Student: What is the starting design, and how does it sit on its target?

Tutor: It is a nanobody against a GIY-YIG nuclease, possibly just one domain of that protein. The structures and binding effects here are model predictions, so experiments might show something different.

The target is: MTKIIGTYKIINKKTQKYYYGSSKNIYVRIIQHKSQLKNNKHHCVYLQNSYNKYGKDSFYYEIDKICNDIDDALKQEQYVIDNNKENLYNISKLTSGGDIITNHPNREQILRKIKESRN

The starting nanobody is: EVQLQASGGGLVQPGGSLRLSCAASGITVSDYEVSWYRQAPGKQREVVATIFRTGITAYQDSVEGRFTISRDMAKNTVYLQMNSLKPEDTAVYFCNADNPDDRDGDYWGQGTQVTVSS

Numbering runs sequentially along each chain, with no antibody scheme. The binder's V47, T50, F52 and A58 cover a helical patch formed by the target's Y27, V28, I31 and Q32. Framework D61 and E64 form salt bridges with target K34 and K38, while CDR3 reaches the target's loop lysines K3 and K24, and also its D71.

Student: What does the substitution I56L, in the binder's CDR2, do?

Tutor: The modelled interface improves greatly, and this becomes the parent. Isoleucine makes no steady contact, whereas leucine packs against the target's helical S35 and Q36. Branching one carbon farther from the backbone probably helps it reach them.

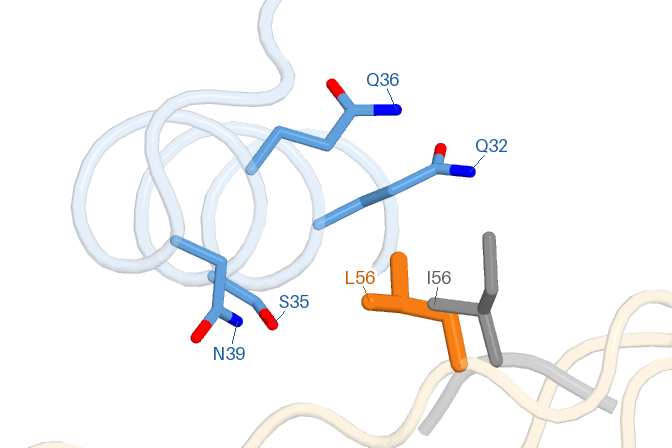
I56L beside target Q32, S35, Q36 and N39, with the old side chain gray, the new one orange and target residues blue. Each close-up shows one of several predicted models, with close polar atoms joined by dashes; the text counts only contacts that most of the models share.

Student: And A58Y/N96W, in CDR2 and CDR3?

Tutor: It is far inferior by the score. In the parent, A58 rests on target I31 and N96 grazes target K3. The variant has no reliable pose. Either large ring might crowd the interface, but their effects cannot be separated.

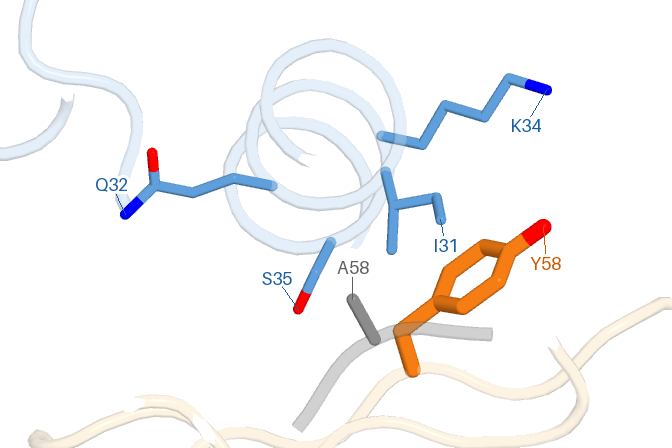
A58Y near target I31, Q32, K34 and S35.

Student: What about V34T, in CDR1?

Tutor: The modelled interaction is essentially unchanged, so the parent stays. Neither side chain steadily contacts the target, and their shapes are similar.

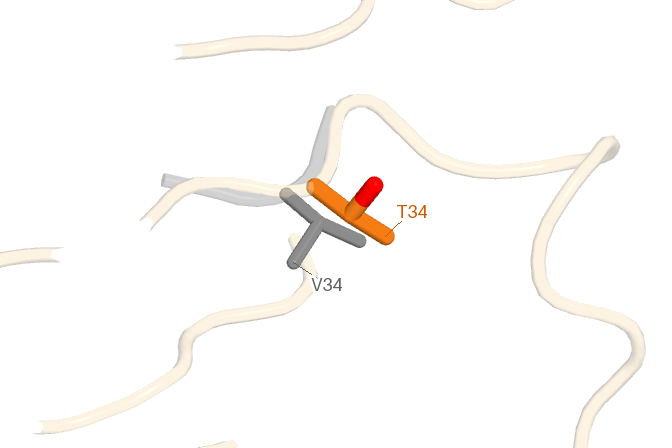
V34T, with no target residue close enough to draw.

Student: How does L56V/D98V fare?

Tutor: It is expected to be a much weaker binder. It replaces both the leucine on target S35 and Q36 and the CDR3 aspartate paired with target K3 and K24, and no dependable pose emerges. Shorter reach, lost charge or both could be responsible.

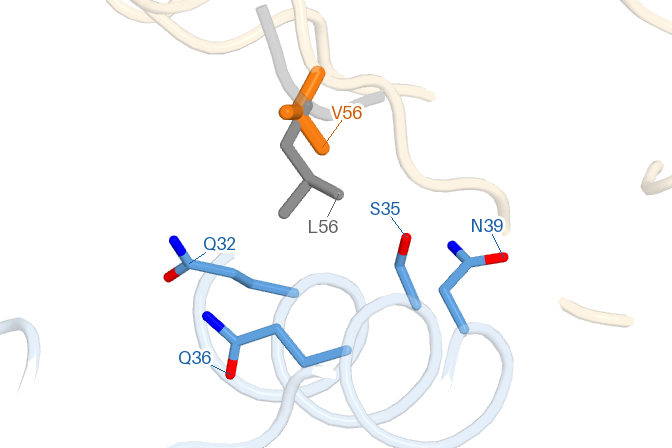
L56V near target Q32, S35, Q36 and N39.

Student: What happens with R103P, in CDR3?

Tutor: The score hardly moves. In this parent, R103 no longer holds a steady target contact, and proline makes none either. A hydrogen bond appears between binder N96 and target K3, with no net benefit.

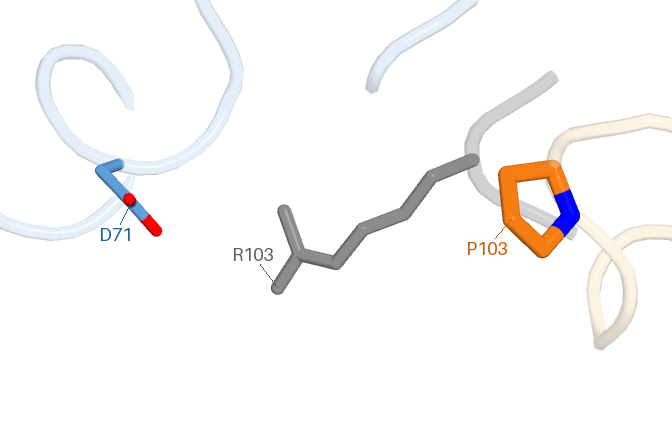
R103P near target D71.

Student: And E33D/L56N, in CDR1 and CDR2?

Tutor: The modelled interface is about as good as the parent's, which we keep. Position 33 loses a faint contact with target V28, and N56 gives up leucine's packing. Binder E64 gains packing on target K38, which may compensate, though the contacts do not fully explain the tie.

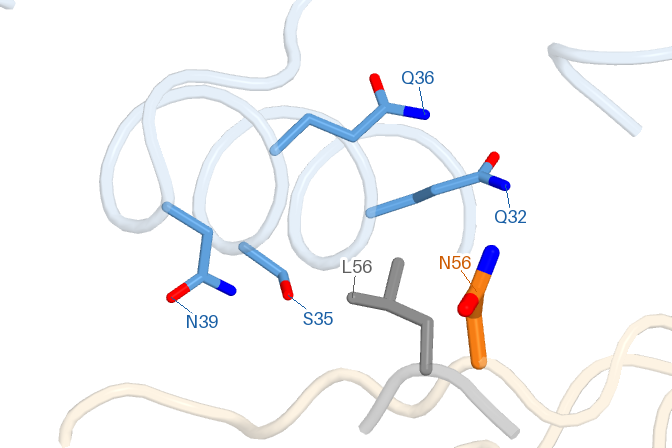
L56N near target Q32, S35, Q36 and N39.

Student: What comes of N96W/P100T, both in CDR3?

Tutor: The modelled interaction gets much weaker. The original residues only brush target K3 and K24, yet the variant cannot be placed with confidence. Both unsettled variants containing N96W point suspicion at that bulky ring, but it is never tested alone.

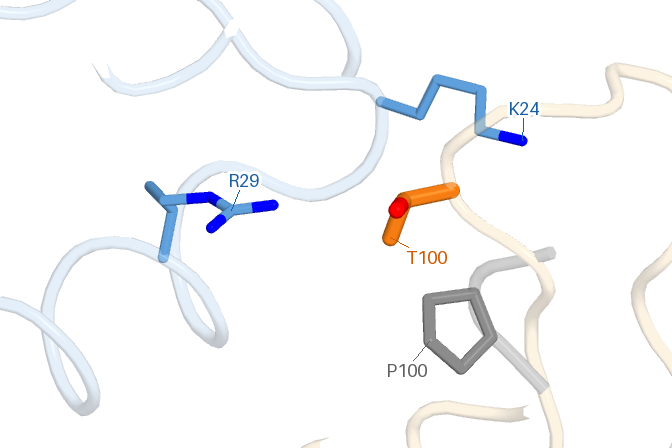
P100T near target K24 and R29.

Student: How about Y59L/D102F, in CDR2 and CDR3?

Tutor: That pair is inferior by the score. Position 59 still only skims target I31. F102 makes a backbone hydrogen bond to target K24, which D102 only grazes in this parent, but binder L56 loses its packing on target S35. That loss may outweigh the gain.

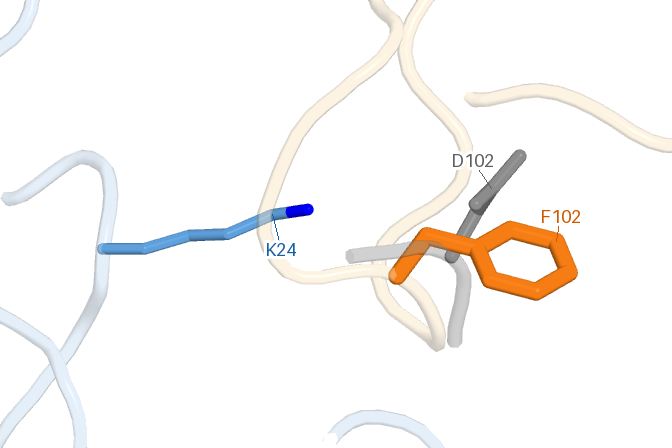
D102F near target K24, with the old binder laid onto the new pose.

Student: What does S35V do in the binder's CDR1?

Tutor: The modelled interface deteriorates sharply. Valine packs on target V28, which serine hardly reaches, but the pose shifts. Binder N96 and R103 gain contacts with target K3 and D71, while binder L56 leaves target S35 and binder D61 loses its bridge to target K34. The extra bulk seems to push the nanobody off its seat on the helix.

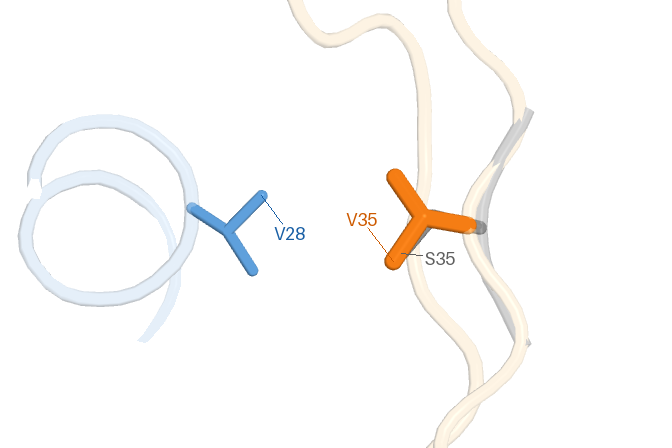
Binder S35V near target V28, with the old binder laid onto the new pose.

Student: And E33D/T57L, in CDR1 and CDR2?

Tutor: This is expected to be a stronger binder, and both substitutions enter the parent. D33 drops the faint contact with target V28, and L57 keeps threonine's backbone hydrogen bond to target S35. Elsewhere, binder R103 packs on target I70 and bridges to target D71. The benefit may be indirect, and neither substitution can claim it alone.

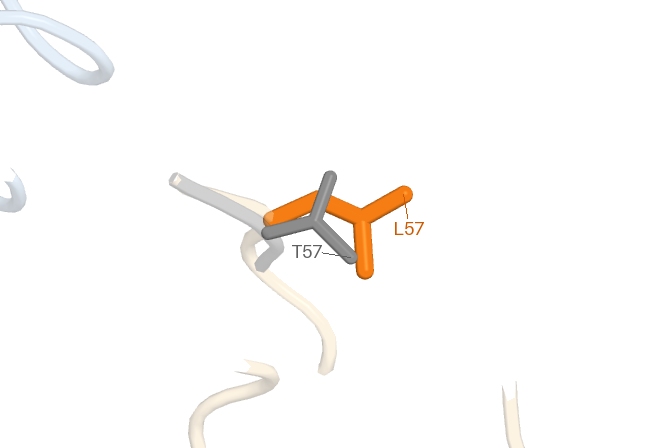
T57L, with no target residue close enough to draw.

Student: What is the result of L56V/D106E?

Tutor: It is far inferior to the new parent by the score. In CDR3, E106 preserves aspartate's packing and salt bridge with target K3. V56, however, has no steady contact, and binder R103 slips off target I70. Valine branches early, like the original isoleucine, making it the likelier culprit, though this is not isolated.

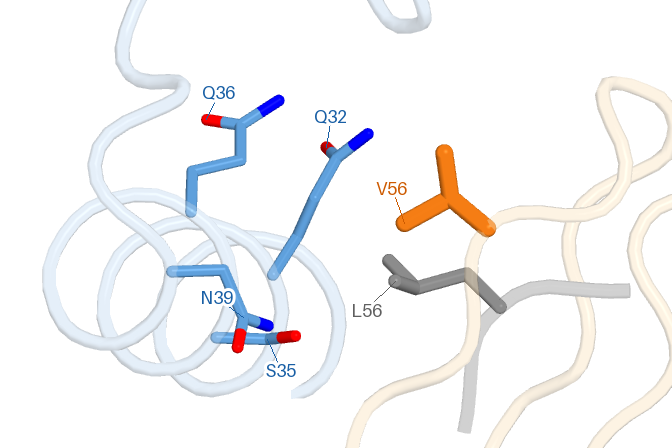
L56V beside target Q32, S35, Q36 and N39.

Student: And L56Y by itself?

Tutor: The modelled interaction weakens greatly. Leucine's packing on target S35 and Q36 gives way to a glancing contact with Q36. The long, rigid ring apparently fits this helix surface poorly.

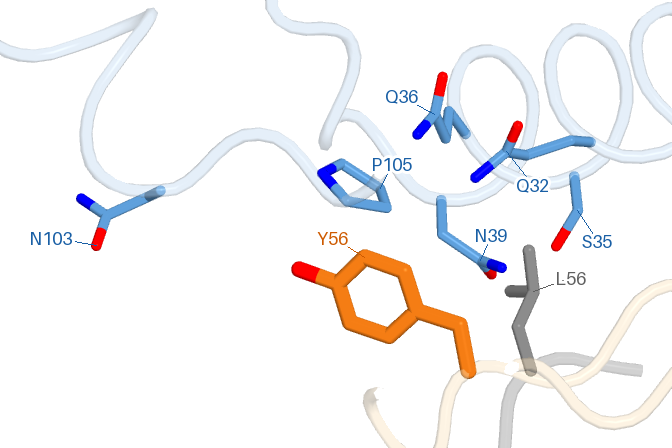
L56Y near target Q32, S35, Q36, N39, N103 and P105.

Student: What about T50Y/Y59Q, both in CDR2?

Tutor: The modelled interface deteriorates severely. In the parent, T50 lightly touches target V28 and I31, and Y59 skims I31. The variant's pose is uncertain. Tyrosine may be too large at 50, or the ring at 59 may support the binder's own structure.

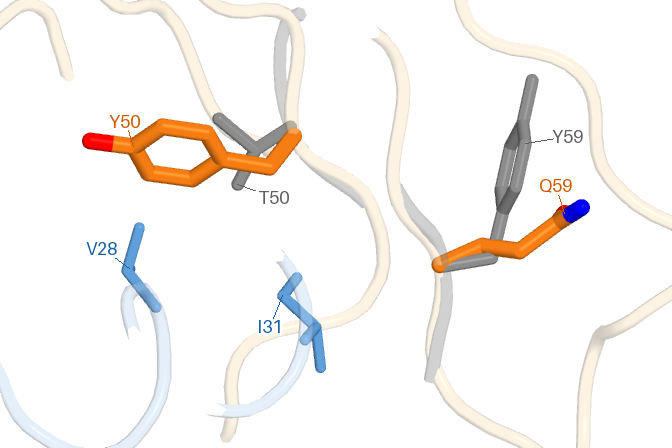
T50Y/Y59Q near target V28 and I31, with the variant laid onto the earlier design's pose.

Student: How does R103K compare?

Tutor: It is level with the parent by the score and is not kept. Lysine retains the salt bridge to target D71 but loses the packing on target I70, suggesting that this packing contributes little.

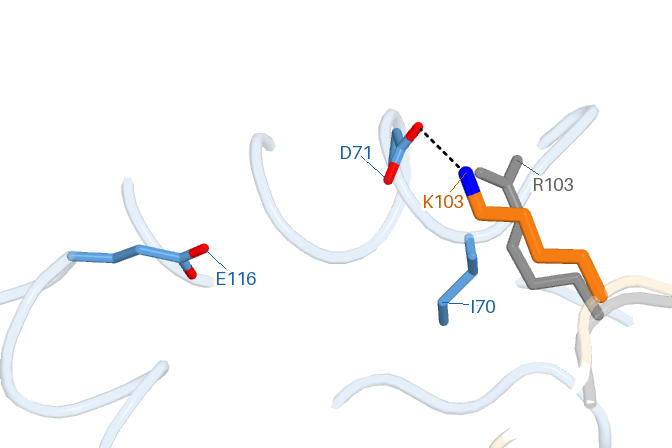
R103K near target I70, D71 and E116.

Student: And D106N?

Tutor: Expect a weaker binder. Aspartate packs against target K3 and pairs with its positive charge, while asparagine barely reaches it. Since the two are nearly the same size, the negative charge is probably what matters.

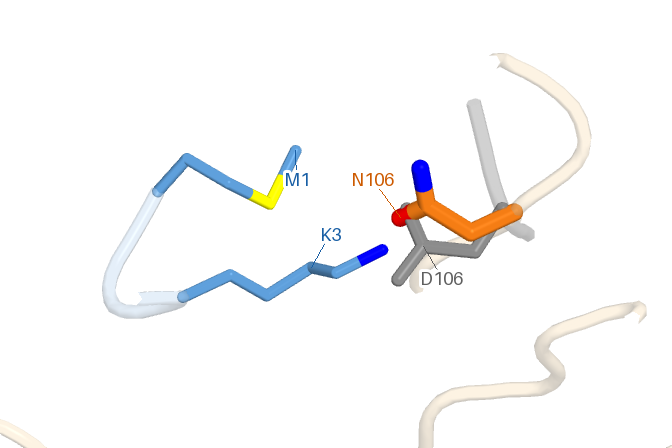
D106N near target M1 and K3.

Student: What does L56F do?

Tutor: The modelled interaction gets weaker. Phenylalanine packs on target Q32 as well as S35 and Q36, but the backbone hydrogen bond to target S35 passes from binder L57 to Y59. Accommodating the ring may displace CDR2, so broader contact need not mean better fit.

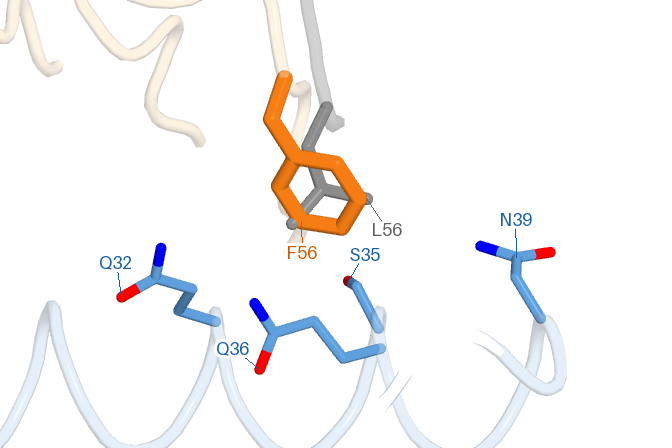
L56F near target Q32, S35, Q36 and N39.

Student: And P100E, in CDR3?

Tutor: The modelled interface neither improves nor deteriorates appreciably, so proline stays. Glutamate turns a light touch on target K24 into packing and a backbone hydrogen bond, and binder N96 bonds to target K3. Meanwhile, binder R103 loses target I70 and D71, so gains and losses may cancel.

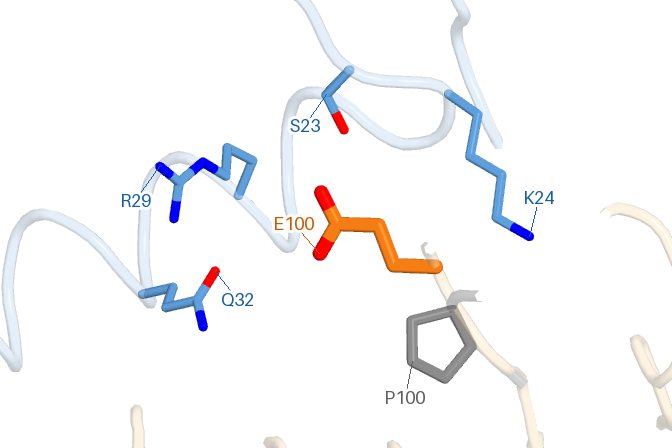
P100E near target S23, K24, R29 and Q32.

Student: How does L56H fare?

Tutor: By the score, it is far inferior. Histidine only brushes target S35 and Q36, where leucine packs. A flat, polar ring seems a poor replacement for a flexible aliphatic side chain here.

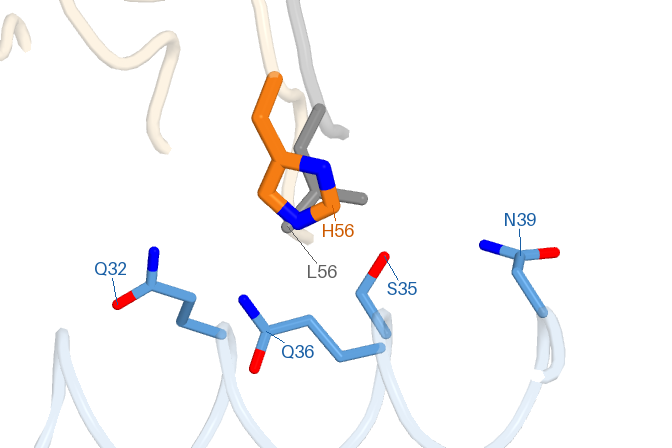
L56H near target Q32, S35, Q36 and N39.

Student: What about D98W, in CDR3?

Tutor: The modelled interaction gets stronger, and this becomes the parent. Aspartate's salt bridges to target K3 and K24 are replaced by tryptophan packing on K3, K24 and N25. Lysine has a long hydrocarbon stem, which a broad ring can plausibly cover. Binder N96 gains a hydrogen bond to target K3, the backbone bonding to target K24 moves from binder N99 and D102 to P100, and binder R103 leaves target I70.

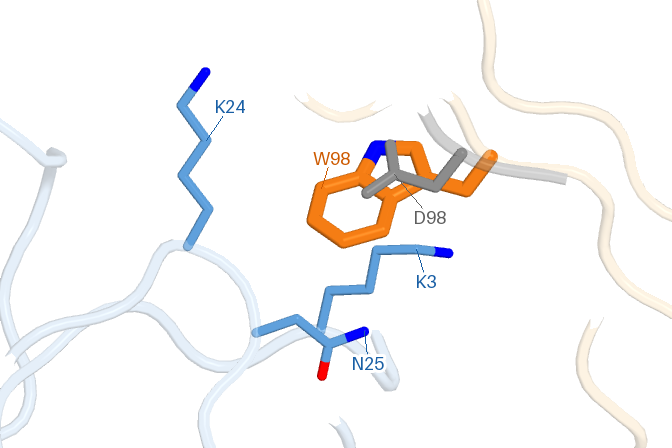
D98W near target K3, K24 and N25.

Student: Which design comes out best overall?

Tutor: The one carrying E33D/I56L/T57L/D98W. It has a confidently predicted interface and is expected to be a much stronger binder than the start.

Its sequence is: EVQLQASGGGLVQPGGSLRLSCAASGITVSDYDVSWYRQAPGKQREVVATIFRTGLLAYQDSVEGRFTISRDMAKNTVYLQMNSLKPEDTAVYFCNAWNPDDRDGDYWGQGTQVTVSS

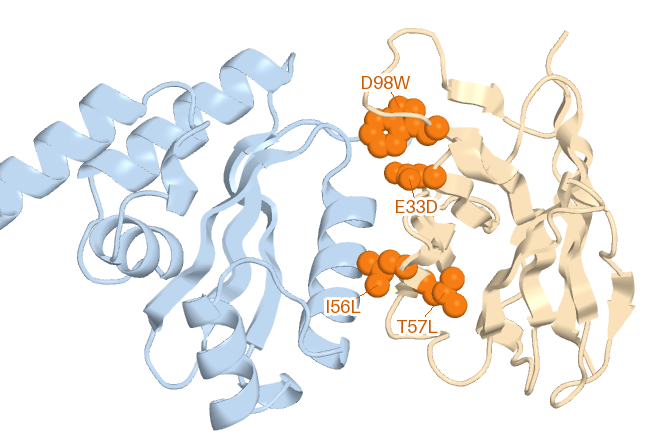
The whole final complex, with the target pale blue, the binder pale orange and side chains that differ from the start as orange spheres.

Student: So what does this target want from a binder?

Tutor: The predictions favor a close fit on its helix, with binder V47, F52 and A58 covering the hydrophobic patch around target V28 and I31. Leucine is the preferred side chain at binder 56, against target S35, beside a backbone hydrogen bond from 57. Binder D61 and E64 supply acidic partners for target K34 and K38, though neither is varied.

At the target's loops, the predictions favor tryptophan at binder 98 across the lysines and a negative charge at 106 for target K3. Framework Y37, R45 and W108 pack around target T2. Binder 34, 100 and 103 tolerate some change.

They disfavor rings or early branching at binder 56, valine at binder 35 and loss of the charge at 106. Large rings at binder 50, 58 and 96 also look risky, although that evidence comes only from paired substitutions.